The target is a cupin domain-containing protein from Nocardia: MKENLMYLEPKQAKVIFPPDIFTGLGWIDFIYRGRELSQARLNTLLFSPGSRTAWHCIGLGQTLHVTEGSGLVVARDEFVIPVRTGDTVRISPGEEYWQGAMPDSFVSMLALWEGDEVVVGEHIPDAEYAAAVSVARRLPAG

The starting design is a 65-residue minibinder: MSKEEILEYLKQAKPYLVKQYGLPEEIDGFDEDNAEELVEYFLKHVPSPLARRFLRRVLEELREQ

The site on the target is built from strand residues G26, W27, L46, E68, V107 and S108 and from neighbouring loops, which supply K14, I16, L25, S48, P49, D104 and F106, among others. All structures and binding outcomes here are computed predictions, not measurements. Each step mutates the best design so far, called the parent sequence, and is compared with it. The first parent is the starting design, which cannot be placed on the target with confidence.

The first step pairs Y16->F in helix 1 with F54->D in helix 3, and the likely result is worse binding. One mutation removes a hydroxyl and the other trades an aromatic ring for a negative charge. Neither design has a reliable pose, so contacts cannot explain the decline.

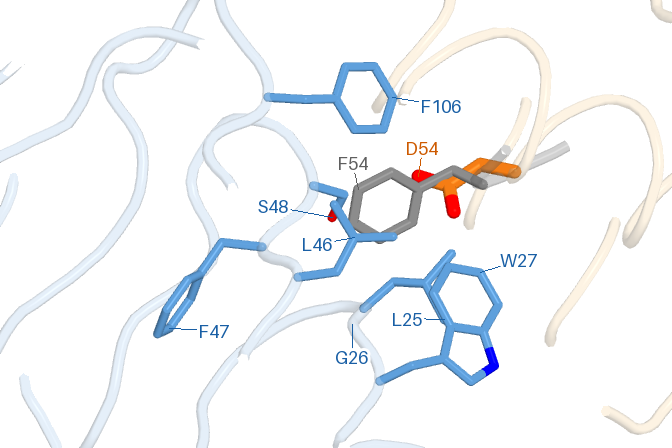
F54->D with target residues L25, W27, L46 and F106, showing the old side chain in gray, the new one in orange and the target's residues in blue. Dashes in these pictures mark polar contacts in a single prediction; the discussion ignores those that don't recur across predictions.

Under L17->R in helix 1 and R53->F in helix 3, the interface is predicted to become weaker. The pair puts a charge at a hydrophobic position and a ring at a charged one. The placement remains uncertain, and their effects cannot be separated.

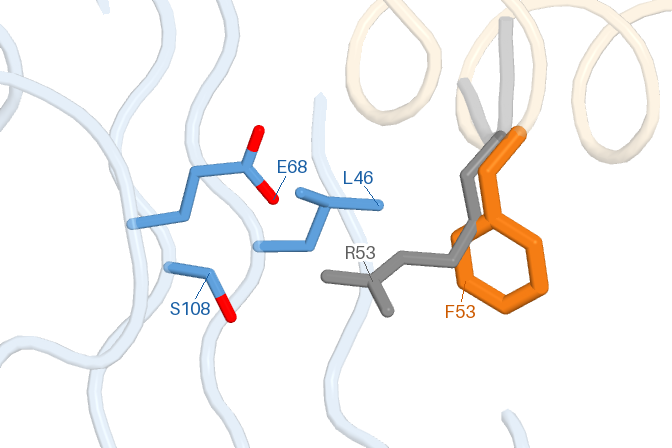
R53->F with target residues L46, E68 and S108.

The F54->L variant, set against the parent sequence, is a weaker binder in the prediction. Leucine is still hydrophobic but offers less surface than phenylalanine. That may matter here, although there are no dependable contacts to confirm it.

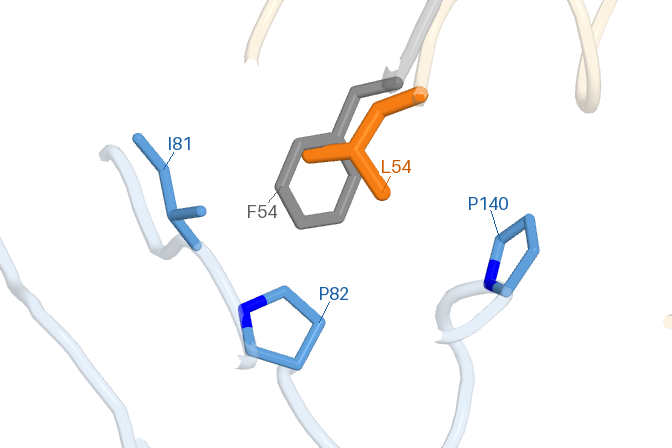
F54->L with target residues I81, P82 and P140, the old binder overlaid on the new pose.

In terms of binding, L50->F in helix 3 presumably makes the design inferior to its parent. A branched side chain becomes a larger, flat ring, and the binder still finds no well-defined position on the target.

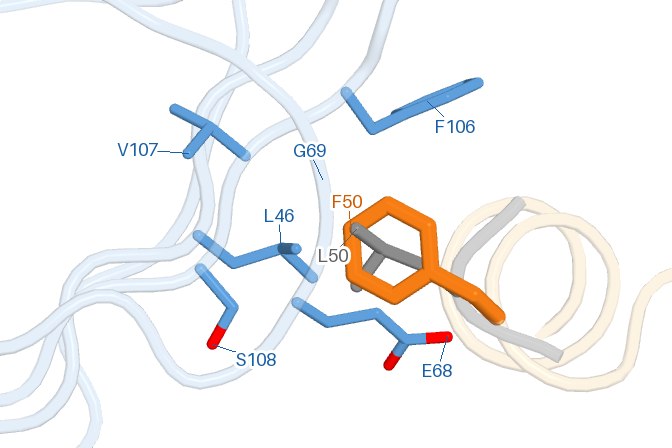
L50->F with target residues L46, E68, F106 and V107.

Applied together, L50->V and F54->R are expected to yield a looser binder. Both reduce the hydrophobic surface of helix 3, one by shortening a side chain and the other by adding a charge, but the pose is too uncertain to show whether this is the cause.

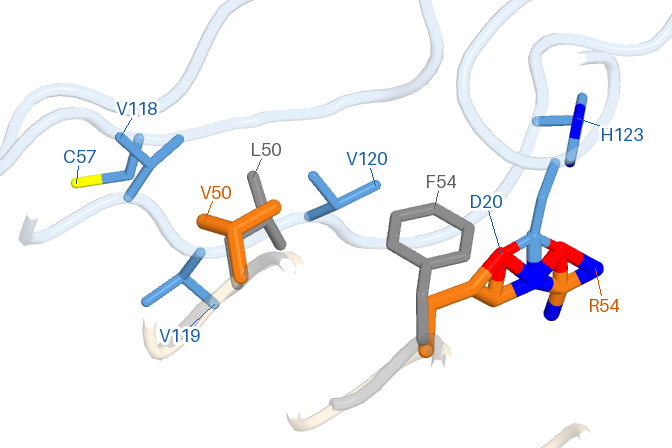
L50->V and F54->R with target residues D20, C57, V118 and H123, the old binder overlaid on the new pose.

The next step combines Y9->F in helix 1 with F54->M, and the prediction is that it weakens binding. Position 9 loses its hydroxyl and position 54 exchanges a rigid ring for a flexible chain. Again there are no trustworthy contacts to interpret.

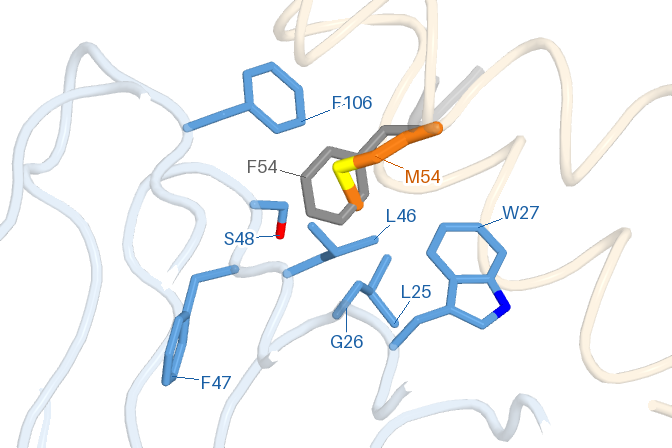
F54->M with target residues L25, W27, L46 and F106.

For A13->L in helix 1, the likely outcome is better binding. The binder now takes up a confident pose, with L13 lying against the target's P49 and F106. Leucine reaches farther than alanine and plausibly supplies the nonpolar contact that settles helix 1 on these loops. This variant becomes the parent sequence.

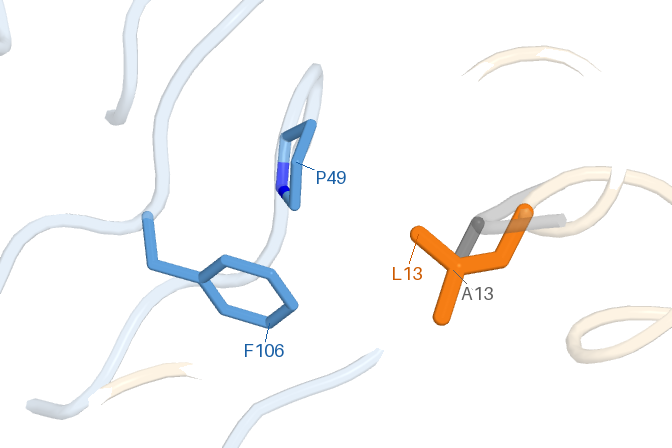
A13->L with target residues P49 and F106.

Under L50->A and F54->L, the modelled interface becomes far weaker. In the parent, L50 rests on the target's L46, E68, F106 and V107, while F54 covers its L25, G26, W27, L46, S48 and F106. Shrinking both side chains probably loosens the hydrophobic centre of the interface, and the pose is no longer reliable.

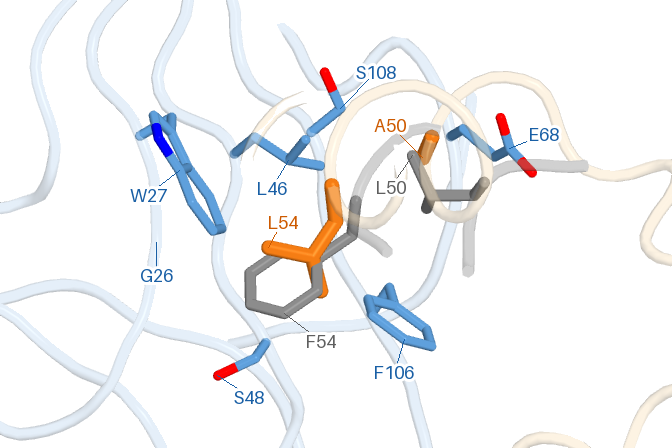
L50->A and F54->L with target residues W27, L46, E68 and F106.

The variant carrying F54->L and E61->A is predicted to be a much weaker binder than its parent. E61, farther along helix 3, lies against the target's W27, as F54 does. Both mutations withdraw surface from around that tryptophan, which may be why the binder loses its defined position.

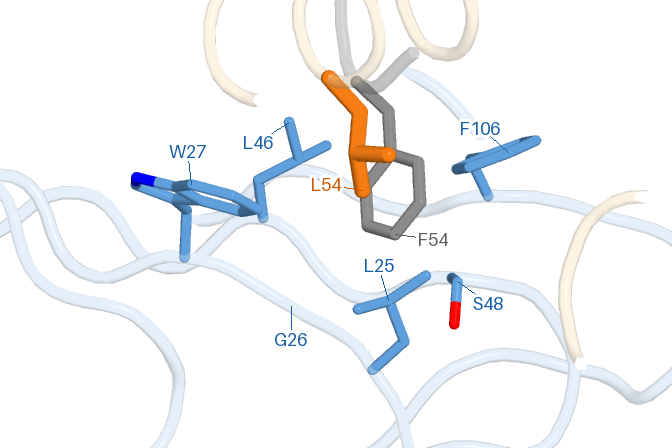
F54->L with target residues L25, W27, L46 and F106.

A51->L with R57->V, both in helix 3, presumably leaves the binder far inferior to its parent. A51 sits against the target's F106, where a leucine may not fit. R57 touches the target's K14 and W27 and forms a salt bridge with its D29, which valine cannot do. The pose becomes uncertain, and either mutation could be responsible.

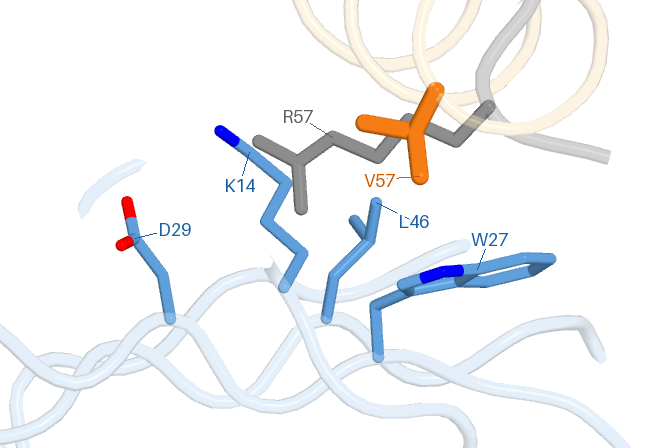
R57->V with target residues K14, W27 and D29.

L50->F and A51->G, applied to this parent, yield a looser binder in the prediction, with no dependable pose. Both original residues touch the target's F106. A ring at 50 may fit poorly, in keeping with its earlier result, while glycine at 51 removes a methyl group and tends to destabilize helices.

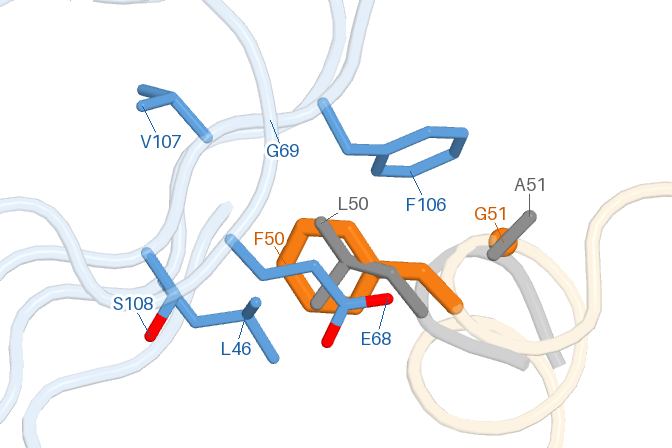
L50->F and A51->G with target residues L46, F106 and V107.

F54->L, now tried alone in the L13 background, is expected to weaken binding greatly. The confident pose disappears with this mutation alone. This particular parent seems to depend on the broad contact that F54 makes between the target's W27, L46 and F106.

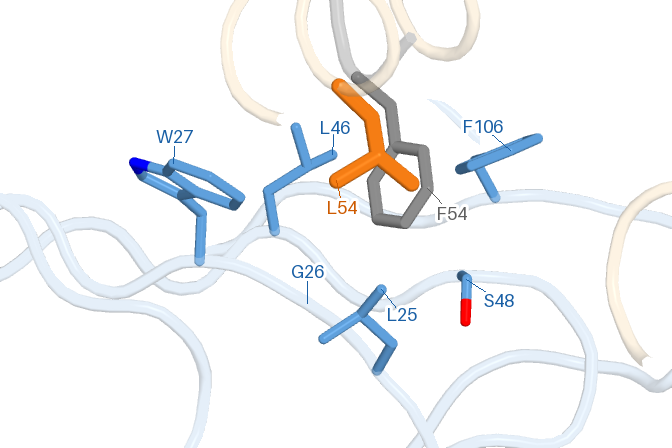
F54->L with target residues W27, L46, S48 and F106.

For R53->Y together with F54->L, the forecast is far worse binding. R53 forms a salt bridge with the target's E68, which uncharged tyrosine cannot reproduce, and the placement becomes unreliable. Since F54->L alone has a comparable effect in this parent, little can be concluded about position 53.

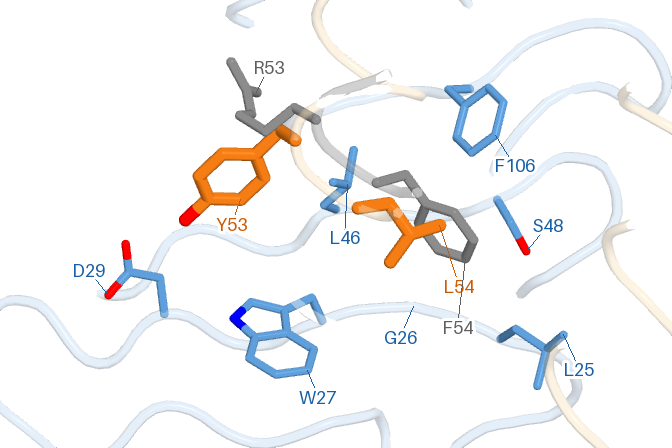
R53->Y and F54->L with target residues W27, D29, L46 and F106.

Under Y9->F, the interface is predicted to become neither stronger nor weaker. The ring keeps its contact with the target's L25 and exchanges G24 for S48. Elsewhere, the binder's Y16 gains a hydrogen bond to the backbone of target D104 and L50 reaches target S108, while R53 loses its salt bridge to E68. The hydroxyl appears dispensable, or these shifts offset its loss. The parent keeps Y9.

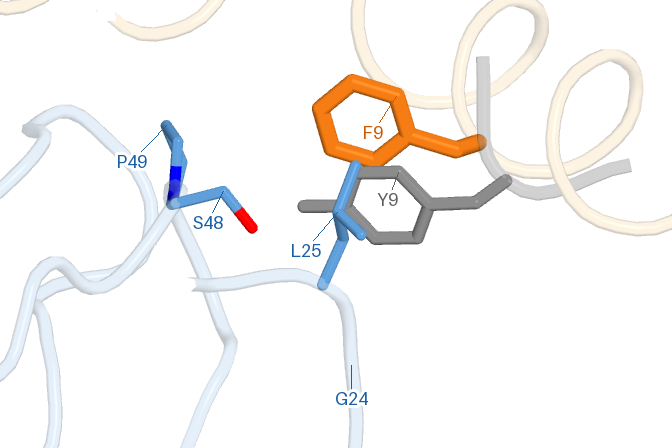
Y9->F with target residues G24, L25, S48 and P49.

The variant with R57->N and V58->T in helix 3 is a far stronger predicted binder than its parent. N57 gives up the salt bridge to the target's D29 but stays against its K14 and W27. V58 only grazes the target's L25 and W27, whereas threonine, similar in shape but bearing a hydroxyl, hydrogen-bonds to W27. That bond may help, as may removing a positive charge beside K14, but neither mutation is tested alone. Both pass into the parent sequence.

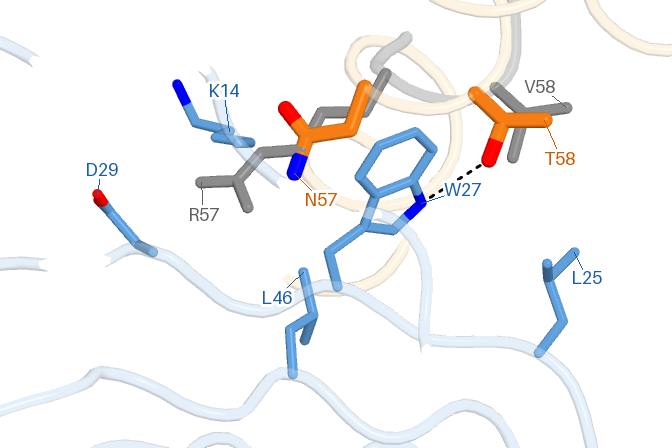
R57->N and V58->T with target residues K14, L25, W27 and D29.

In terms of binding, L17->F with F54->L presumably makes the design superior to its parent. L17 has no consistent contact, whereas the binder's F17 meets the target's F106. L54 retains the partners of F54: target L25, W27, L46, S48 and F106. The binder's L50 also reaches target S108, while its L13 leaves F106 and its M1 leaves L25. Leucine at 54, unfavourable before, may be accommodated because the new ring at 17, or N57 and T58, now steady the interface. Both mutations are carried forward.

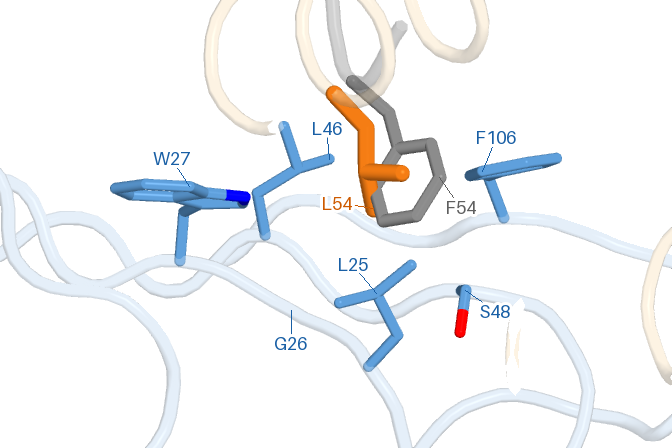
F54->L with target residues L25, W27, L46, S48 and F106.

Applied to the new parent, Y16->Q and E60->D are expected to yield a much looser binder, and the pose becomes uncertain. Y16 lies across the target's P49, D104 and F106, while E60 in helix 3 only brushes its K14. Losing the aromatic ring is the more plausible cause, though the pair does not isolate it.

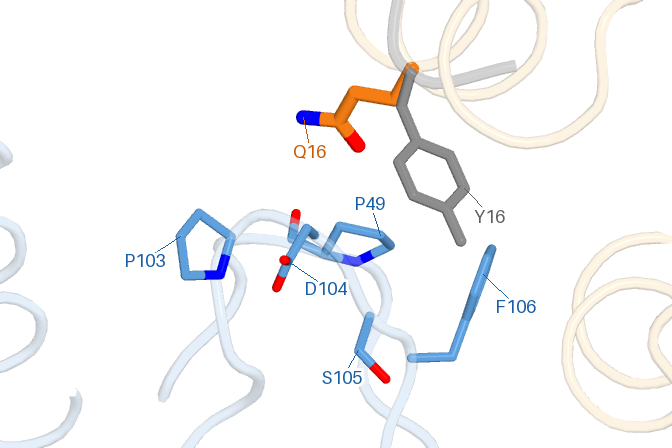
Y16->Q with target residues P49, D104 and F106.

The prediction for L50->G with E61->Q is that binding weakens sharply. Glycine removes the whole side chain that contacts the target's L46, E68, F106, V107 and S108. Glutamine is a milder change, neutralizing a residue that rests on the target's I16 and W27. No reliable pose remains, more probably because of the gap at 50.

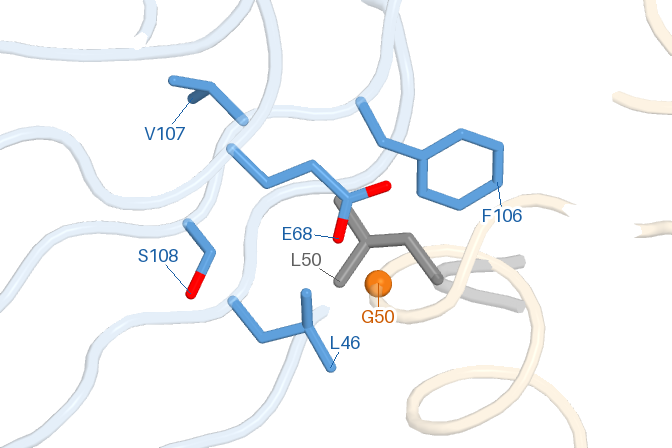
L50->G with target residues L46, E68, F106, V107 and S108.

For L54->F with N57->V, the likely result is far worse binding. Both positions keep their target partners, and the only contact lost is between the binder's L50 and target S108, so the contacts do little to explain so large a decline. Valine may suit the surroundings of the target's K14 and W27 poorly, or phenylalanine may fit less well now that the binder carries F17.

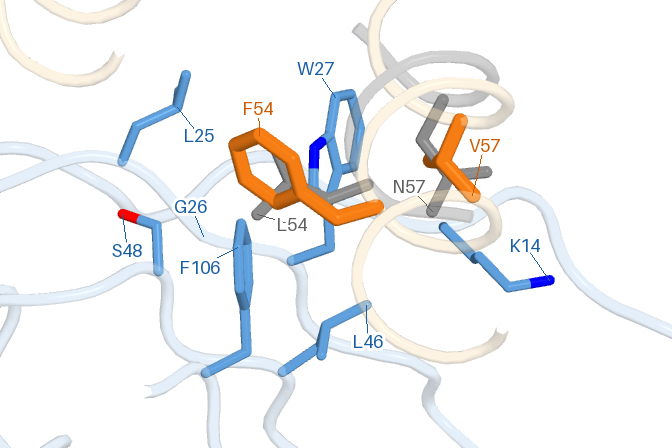
L54->F and N57->V with target residues K14, W27, L46 and F106.

The best design overall carries A13->L, L17->F, F54->L, R57->N and V58->T. It has a confidently modelled interface and is predicted to bind far better than the starting design.

Its sequence is: MSKEEILEYLKQLKPYFVKQYGLPEEIDGFDEDNAEELVEYFLKHVPSPLARRLLRNTLEELREQ

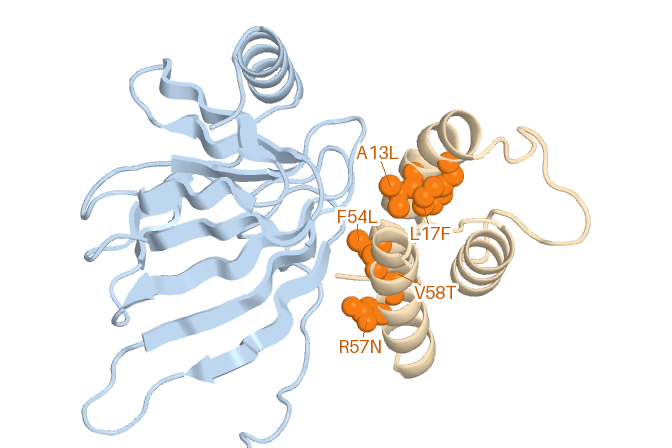
The final complex, with the target in pale blue, the binder in pale orange and the side chains that differ from the start as orange spheres.

The predictions favor a binder that surrounds the target's F106 with hydrophobic side chains and offers polar ones beside its W27. On helix 1, L13 covers target P49, and the aromatic Y16 and F17 meet F106. Y9 lies on target L25 and hydrogen-bonds to the backbone of G24 in the final model, although phenylalanine serves about as well in an earlier parent. On helix 3, the favored centre is leucine at 50, alanine at 51 and a large hydrophobic residue at 54: phenylalanine at first, and leucine in the company of F17, N57 and T58. Around target W27, the preferred set is N57, a hydrogen-bonding T58 and E61, with no need for a salt bridge to D29.

The predictions disfavor phenylalanine at 50 and, in earlier parents, leucine introduced alone at 54. Designs also decline with smaller residues at 50, substitutions at 51 or 61, charges at 54, glutamine at 16 or valine at 57, although each of these is seen only alongside another mutation. The history of position 54 shows that the side chain favored at one position can depend on the rest of the binder.